# Reading a nanobody interface with a bacterial DUF952 protein

The target is a bacterial DUF952 domain-containing protein: MLIFKIFLPDQWKVFTKDGRTRGAPVDISDGYIHFSKASQLMETMSKHFSDYEDLVLAACKTEKFSTDLKWEPSRRGQDFPHLYRELLIADIEWHTNIKKKNGHYSLPEGINEII

The binder starts as this nanobody: AVQLQASGGGFVQPGGSLRLSCAASGFDSSGGALGWFRQAPGKEREFVSAIVWSSGRTYYADSVKGRFTISRDNSKNTVYLQMNSLRAEDTATYYCARIRGIDEESARDLANVNVWGQGTQVTVSS

Predicted structure:
């Protein structure tokens, strides 16, 4: 199963240079890295990333995280994947740049069908 | 771990054709791209073509558009590069690559290659 992290371009650049990250400032403050499943991405982007022209979407396999990944209820009772360790560049299955087109972001083709 | 085995190189006259193959072991359908880079003597390694595994979307360097075709066989975890209308400037060692970036800009970037295959030589000469 794939789960996803949204990076700002500068955060992605630092991550790839360092090879590891504790996440965005909110992740560091909360003590775990916030991820999304595919069905949660569009709402997360529209609510929290609408002011940005460019994003990086990174995909990770849940199997790579084992017991460091916990599915915890967030607002409205939905479970969200939370990573309780540093994220490593080796954890990244793939990444893509996402740009606004006609005022909104589009997800990669077939994202819900990637196993 | 992903391992890539390239084959199909050789000698060909200008205007000829070759087909390269890259068999991937340890690769699954979870994502990423496979592609080809090439390096001529005294030059830097350059992007040739890539295919995004999940979507089948393809990318080409401008220098090969209309002459080269990348394709995949999901059942064999194999990528092909059909090279037609070969020219002397196509002479290079061709490397199969596993590429972490899947958009066009990211797929071309050498920094996003996380596995390289062994090179296969293509020589285009009279």

The site centers on a target strand running from Glu93 to Asn97, with Lys61 and the helical Ile114 nearby. The nanobody's CDR3 loop lies along the strand, while CDR1 and CDR2 reach the surrounding surface. Numbering is sequential along each chain, with no antibody scheme applied.

All structures and outcomes are computed rather than measured, with shifts in binding reflecting how a structure prediction model rates each interface. Each round changes the baseline, meaning the best design so far.

## Round 1: serine 106 to alanine

What happens when binder Ser106, in CDR3, loses its hydroxyl?

Prediction: Computed binding goes down. Serine hydrogen-bonds to target Asn97, whereas alanine only grazes target His95, and binder Arg100 also loses contact with target Ile89. The missing hydrogen bond is the likely cost.

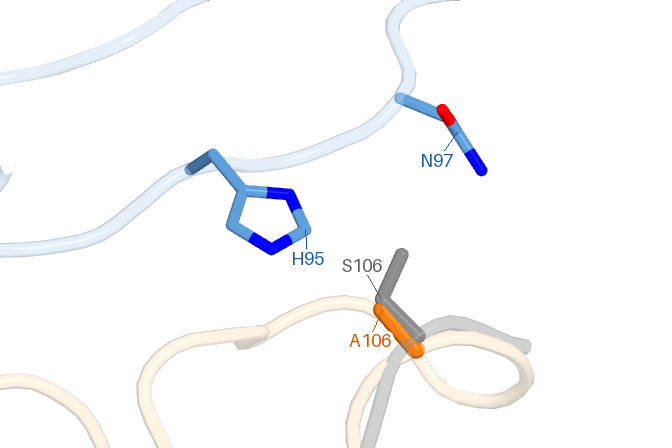
Serine 106 (gray) to alanine (orange), with target His95 and Asn97 (blue). Only one of the repeated predictions is pictured each time, with dashes for its possible hydrogen bonds; the text counts only contacts that most of the models share.

## Round 2: serine 54 to glycine

Does removing the side chain of binder Ser54, in CDR2, matter?

Prediction: The variant ranks about the same. Serine rests against target Ile114 and glycine makes no lasting contact, which suggests that this small contact contributes little. The baseline keeps serine.

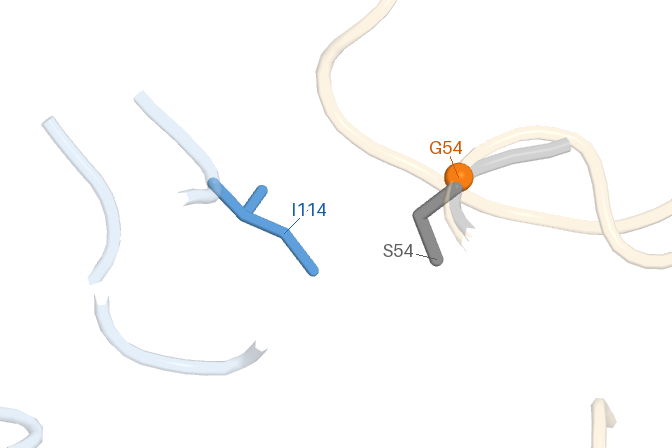
Serine 54 to glycine, beside target Ile114.

## Round 3: aspartate 103 to serine

How does serine compare with the binder's Asp103 in CDR3?

Prediction: It ranks worse. Aspartate lies against target Thr96 and Asn97 and hydrogen-bonds to both, including the Asn97 backbone. Serine, probably too short for that network, only touches Thr96. Binder Ser106 also loses its bond to Asn97.

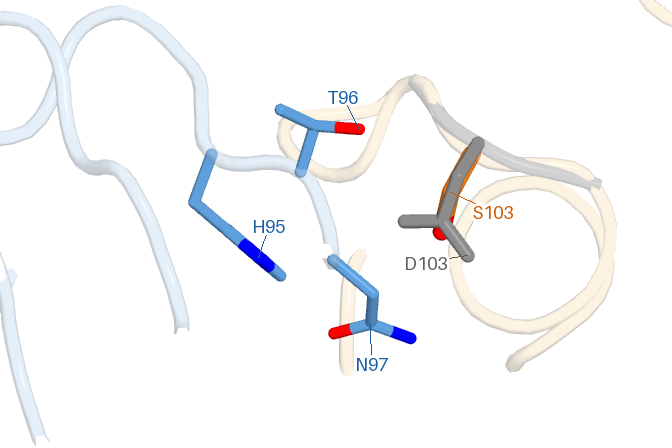
Aspartate 103 to serine, with target His95, Thr96 and Asn97.

## Round 4: glycine 101 to leucine

What follows from giving binder position 101, in CDR3, a hydrophobic side chain?

Prediction: Computed binding goes down sharply. Glycine just brushes target His95, and the leucine variant cannot be placed reliably. Leucine may crowd the strand or distort the loop, but there are no trustworthy contacts to confirm either.

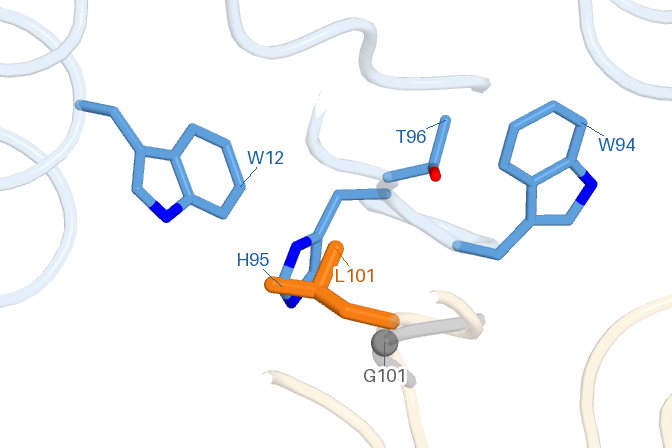
Glycine 101 to leucine, overlaid on the baseline pose, with target Trp12, Trp94, His95 and Thr96.

## Round 5: aspartate 103 to threonine

How does a branched, hydroxyl-bearing residue fare at binder position 103?

Prediction: This design ranks far worse. Where aspartate bonds to target Thr96 and Asn97, threonine yields no dependable model of the complex. Losing the carboxylate and branching next to the backbone may both contribute.

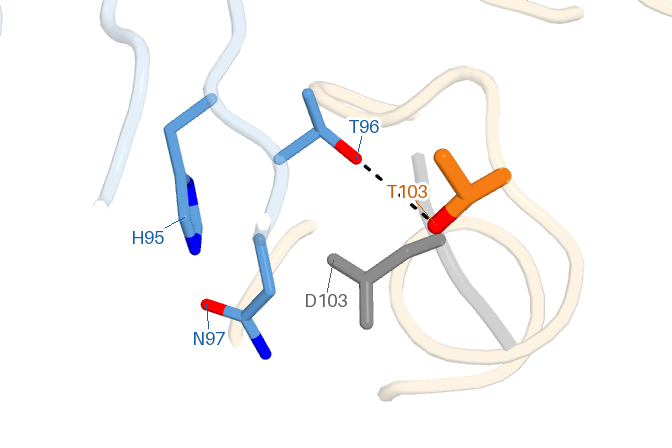
Aspartate 103 to threonine, near target His95, Thr96 and Asn97.

## Round 6: arginine 100 to serine

What does shortening the binder's Arg100, in CDR3, do?

Prediction: Computed binding holds roughly steady. Serine gives up arginine's packing against target Ile89, Ile92, Trp94 and His95 but keeps the backbone-to-backbone hydrogen bond with His95. Binder Asn112 shifts from hydrogen-bonding that histidine to leaning on it. The backbone seems to matter more here than the side chain. Arginine stays in the baseline.

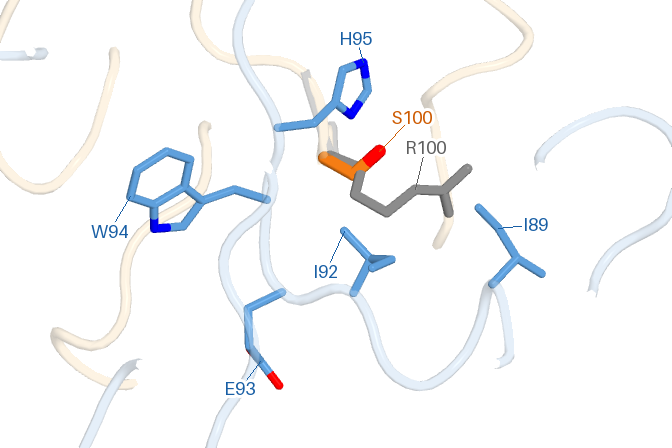
Arginine 100 to serine, with target Ile89 and Ile92 through His95.

## Round 7: isoleucine 102 to glutamine

What if binder Ile102, in CDR3, becomes polar?

Prediction: The variant ranks far worse. Both residues touch target Trp94 and pair backbones with His95, but glutamine loses isoleucine's contact with Thr96. Binder Asn112 loses its bond to His95, while binder Ser106 settles against that histidine. A branched hydrophobe probably fits this face of the strand better than a flexible amide.

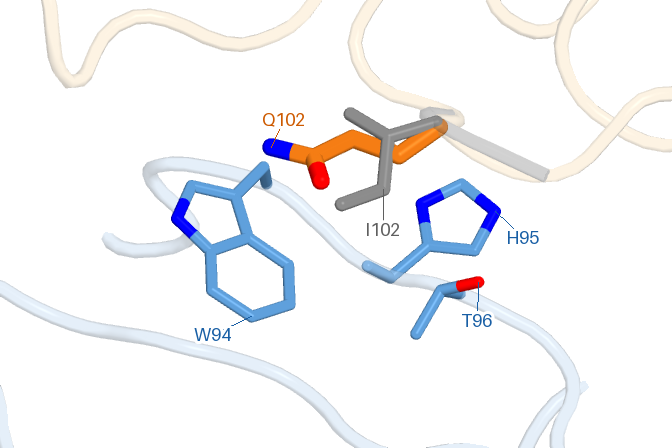
Isoleucine 102 to glutamine, with target Trp94, His95 and Thr96.

## Round 8: serine 54 to isoleucine

How does a larger, nonpolar residue fare at binder position 54?

Prediction: Computed binding goes up. Serine reaches only target Ile114, while isoleucine also meets Trp94, and binder Ser55 gains contact with target Glu109. Covering more hydrophobic surface plausibly explains the gain. Ile54 joins the baseline.

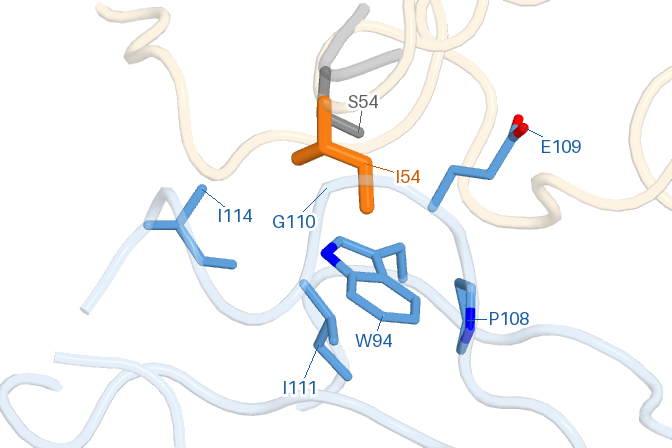
Serine 54 to isoleucine, with target Trp94, Pro108 through Ile111, and Ile114.

## Round 9: glycine 101 to histidine

What does a polar ring do at binder position 101?

Prediction: It ranks far worse. Glycine's faint contact with target His95 gives way to a complex too uncertain to interpret. Since leucine behaves similarly, the position may need glycine's small size or backbone freedom.

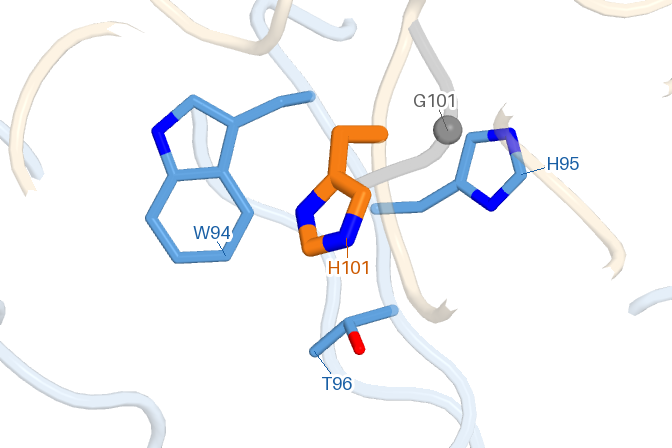
Glycine 101 to histidine, overlaid on the baseline pose, with target Trp94, His95 and Thr96.

## Round 10: glycine 31 to aspartate

What comes of adding a negative charge at binder position 31, in CDR1?

Prediction: Computed binding goes down. Glycine skims target Glu93 and Trp94. Aspartate forms a salt bridge with target Lys61 but sits near the negative Glu93. Elsewhere, binder Ser30 gains a hydrogen bond to Lys61, binder Asp28 is no longer near Glu93, and binder Arg100 loses target Ile89 and Ile92. Repulsion or loop rearrangement may outweigh the new bonds.

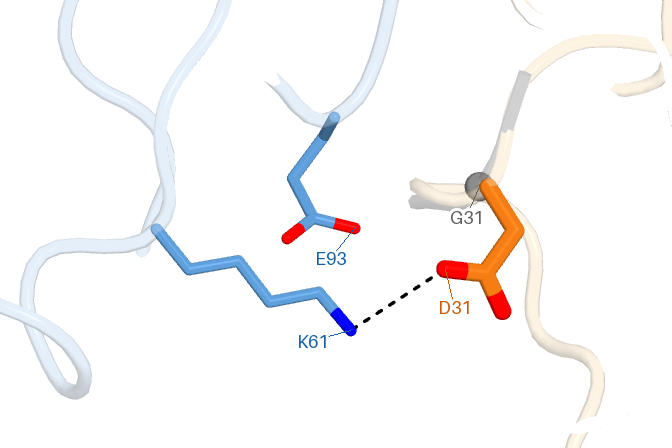
Glycine 31 to aspartate, with target Lys61 and Glu93.

## Round 11: isoleucine 102 to asparagine

How does a shorter amide fare at binder position 102?

Prediction: Asparagine ranks far worse than the baseline. It retains the contact with target Trp94 and the backbone bond to His95, but no longer touches Thr96. Binder Asn112 again loses its bond to His95. Nonpolar packing looks important here.

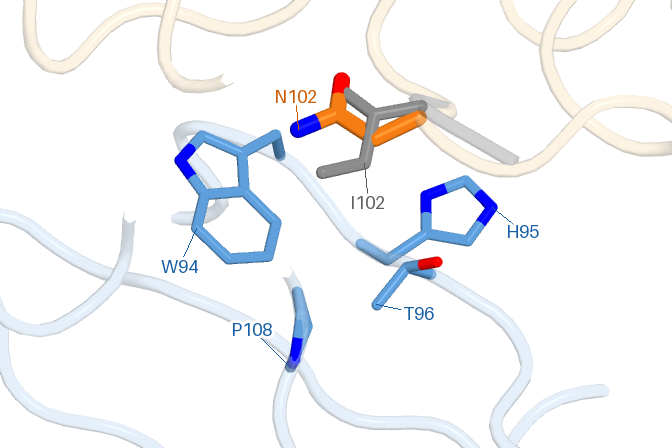
Isoleucine 102 to asparagine, with target Trp94, His95, Thr96 and Pro108.

## Round 12: isoleucine 54 to phenylalanine

What happens when binder position 54 becomes aromatic?

Prediction: The design ranks better. Phenylalanine keeps isoleucine's contacts with target Trp94 and Ile114 and adds Gly110 and Ile111. Its broad ring probably fills the space between strand and helix more completely. Phe54 is carried forward.

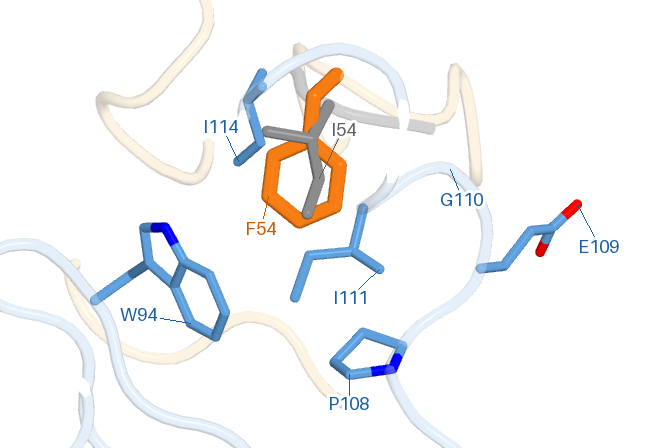
Isoleucine 54 to phenylalanine, with target Trp94, Pro108 through Ile111, and Ile114.

## Round 13: serine 30 to tyrosine

What does an aromatic ring do at binder position 30, in CDR1?

Prediction: Computed binding is essentially unchanged. In this baseline, serine already touches target Leu2 and Ile114 and makes a backbone hydrogen bond to Trp94. Tyrosine preserves these and adds contact with target Lys61, to no evident benefit. Serine remains.

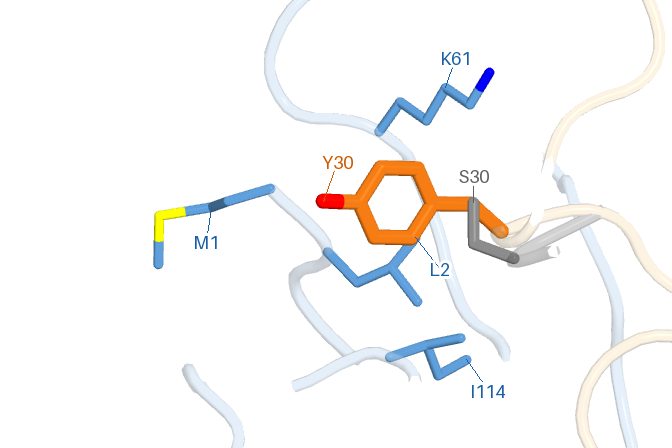
Serine 30 to tyrosine, with target Met1, Leu2, Lys61 and Ile114.

## Round 14: aspartate 103 to glutamine

How does a longer, neutral side chain compare at binder position 103?

Prediction: Glutamine ranks worse. It still lies against target Thr96 and Asn97 and bonds to the Asn97 backbone, but lacks aspartate's other hydrogen bond to that residue. Binder Arg100 also loses target Ile89. Aspartate's length and carboxylate appear better matched to this spot.

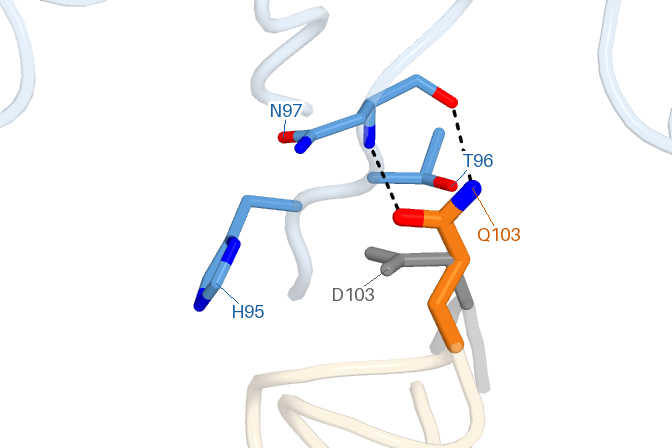
Aspartate 103 to glutamine, with target His95, Thr96 and Asn97.

## Round 15: isoleucine 102 to glutamine, alongside Phe54

How does this change fare now that the binder carries Phe54?

Prediction: Computed binding again goes down steeply. Glutamine keeps target Trp94 and the His95 backbone bond but loses Thr96. Binder Ser30, Phe54 and Ser55 also lose contact with target Ile114, Ile111 and Glu109, respectively, suggesting that Ile102 helps seat the other loops.

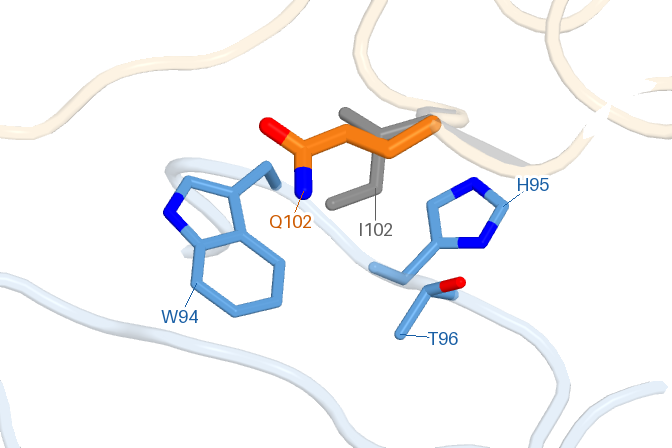
Isoleucine 102 to glutamine, beside target Trp94, His95 and Thr96.

## Round 16: serine 29 to methionine

What does a long, nonpolar side chain do at binder position 29, in CDR1?

Prediction: The ranking scarcely moves. Serine grazes target Ile114, and methionine only brushes Glu113 and Ile114, so the position seems peripheral. The baseline is kept.

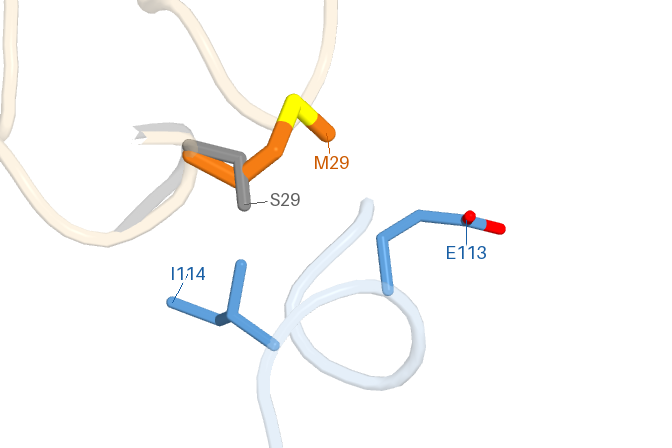
Serine 29 to methionine, near target Glu113 and Ile114.

## The resulting design: serine 54 to phenylalanine

The best design overall is: AVQLQASGGGFVQPGGSLRLSCAASGFDSSGGALGWFRQAPGKEREFVSAIVWFSGRTYYADSVKGRFTISRDNSKNTVYLQMNSLRAEDTATYYCARIRGIDEESARDLANVNVWGQGTQVTVSS

It differs from the start only at binder position 54, yet ranks far better and has a confidently predicted interface.

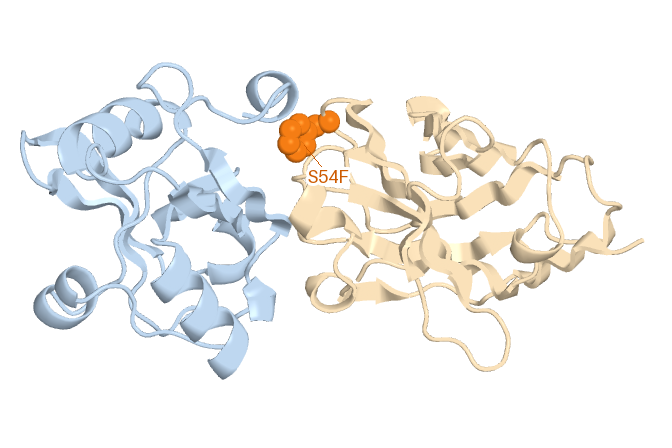
The whole final complex, with the target pale blue, the binder pale orange and the serine 54 to phenylalanine change as orange spheres.

## What this target wants from a binder

The predictions favor a CDR3 that pairs its backbone with target His95 through binder positions 100 and 102. Along that loop they prefer glycine at 101, hydrophobic isoleucine at 102 against target Trp94 and Thr96, aspartate at 103 bonding to target Asn97, and serine over alanine at 106. In CDR2, they favor a large hydrophobe at 54, with phenylalanine the best of those tried for covering target Trp94, Gly110, Ile111 and Ile114.

Modelled salt bridges link binder Asp28, Arg57 and Arg98 to target Lys61, Glu109 and Glu93, respectively, though no round tests them directly. Binder positions 29, 30 and 100 tolerate the changes tried. The predictions argue against bulk at 101, polar amides at 102, neutral polar replacements at 103, and aspartate at 31 beside target Glu93.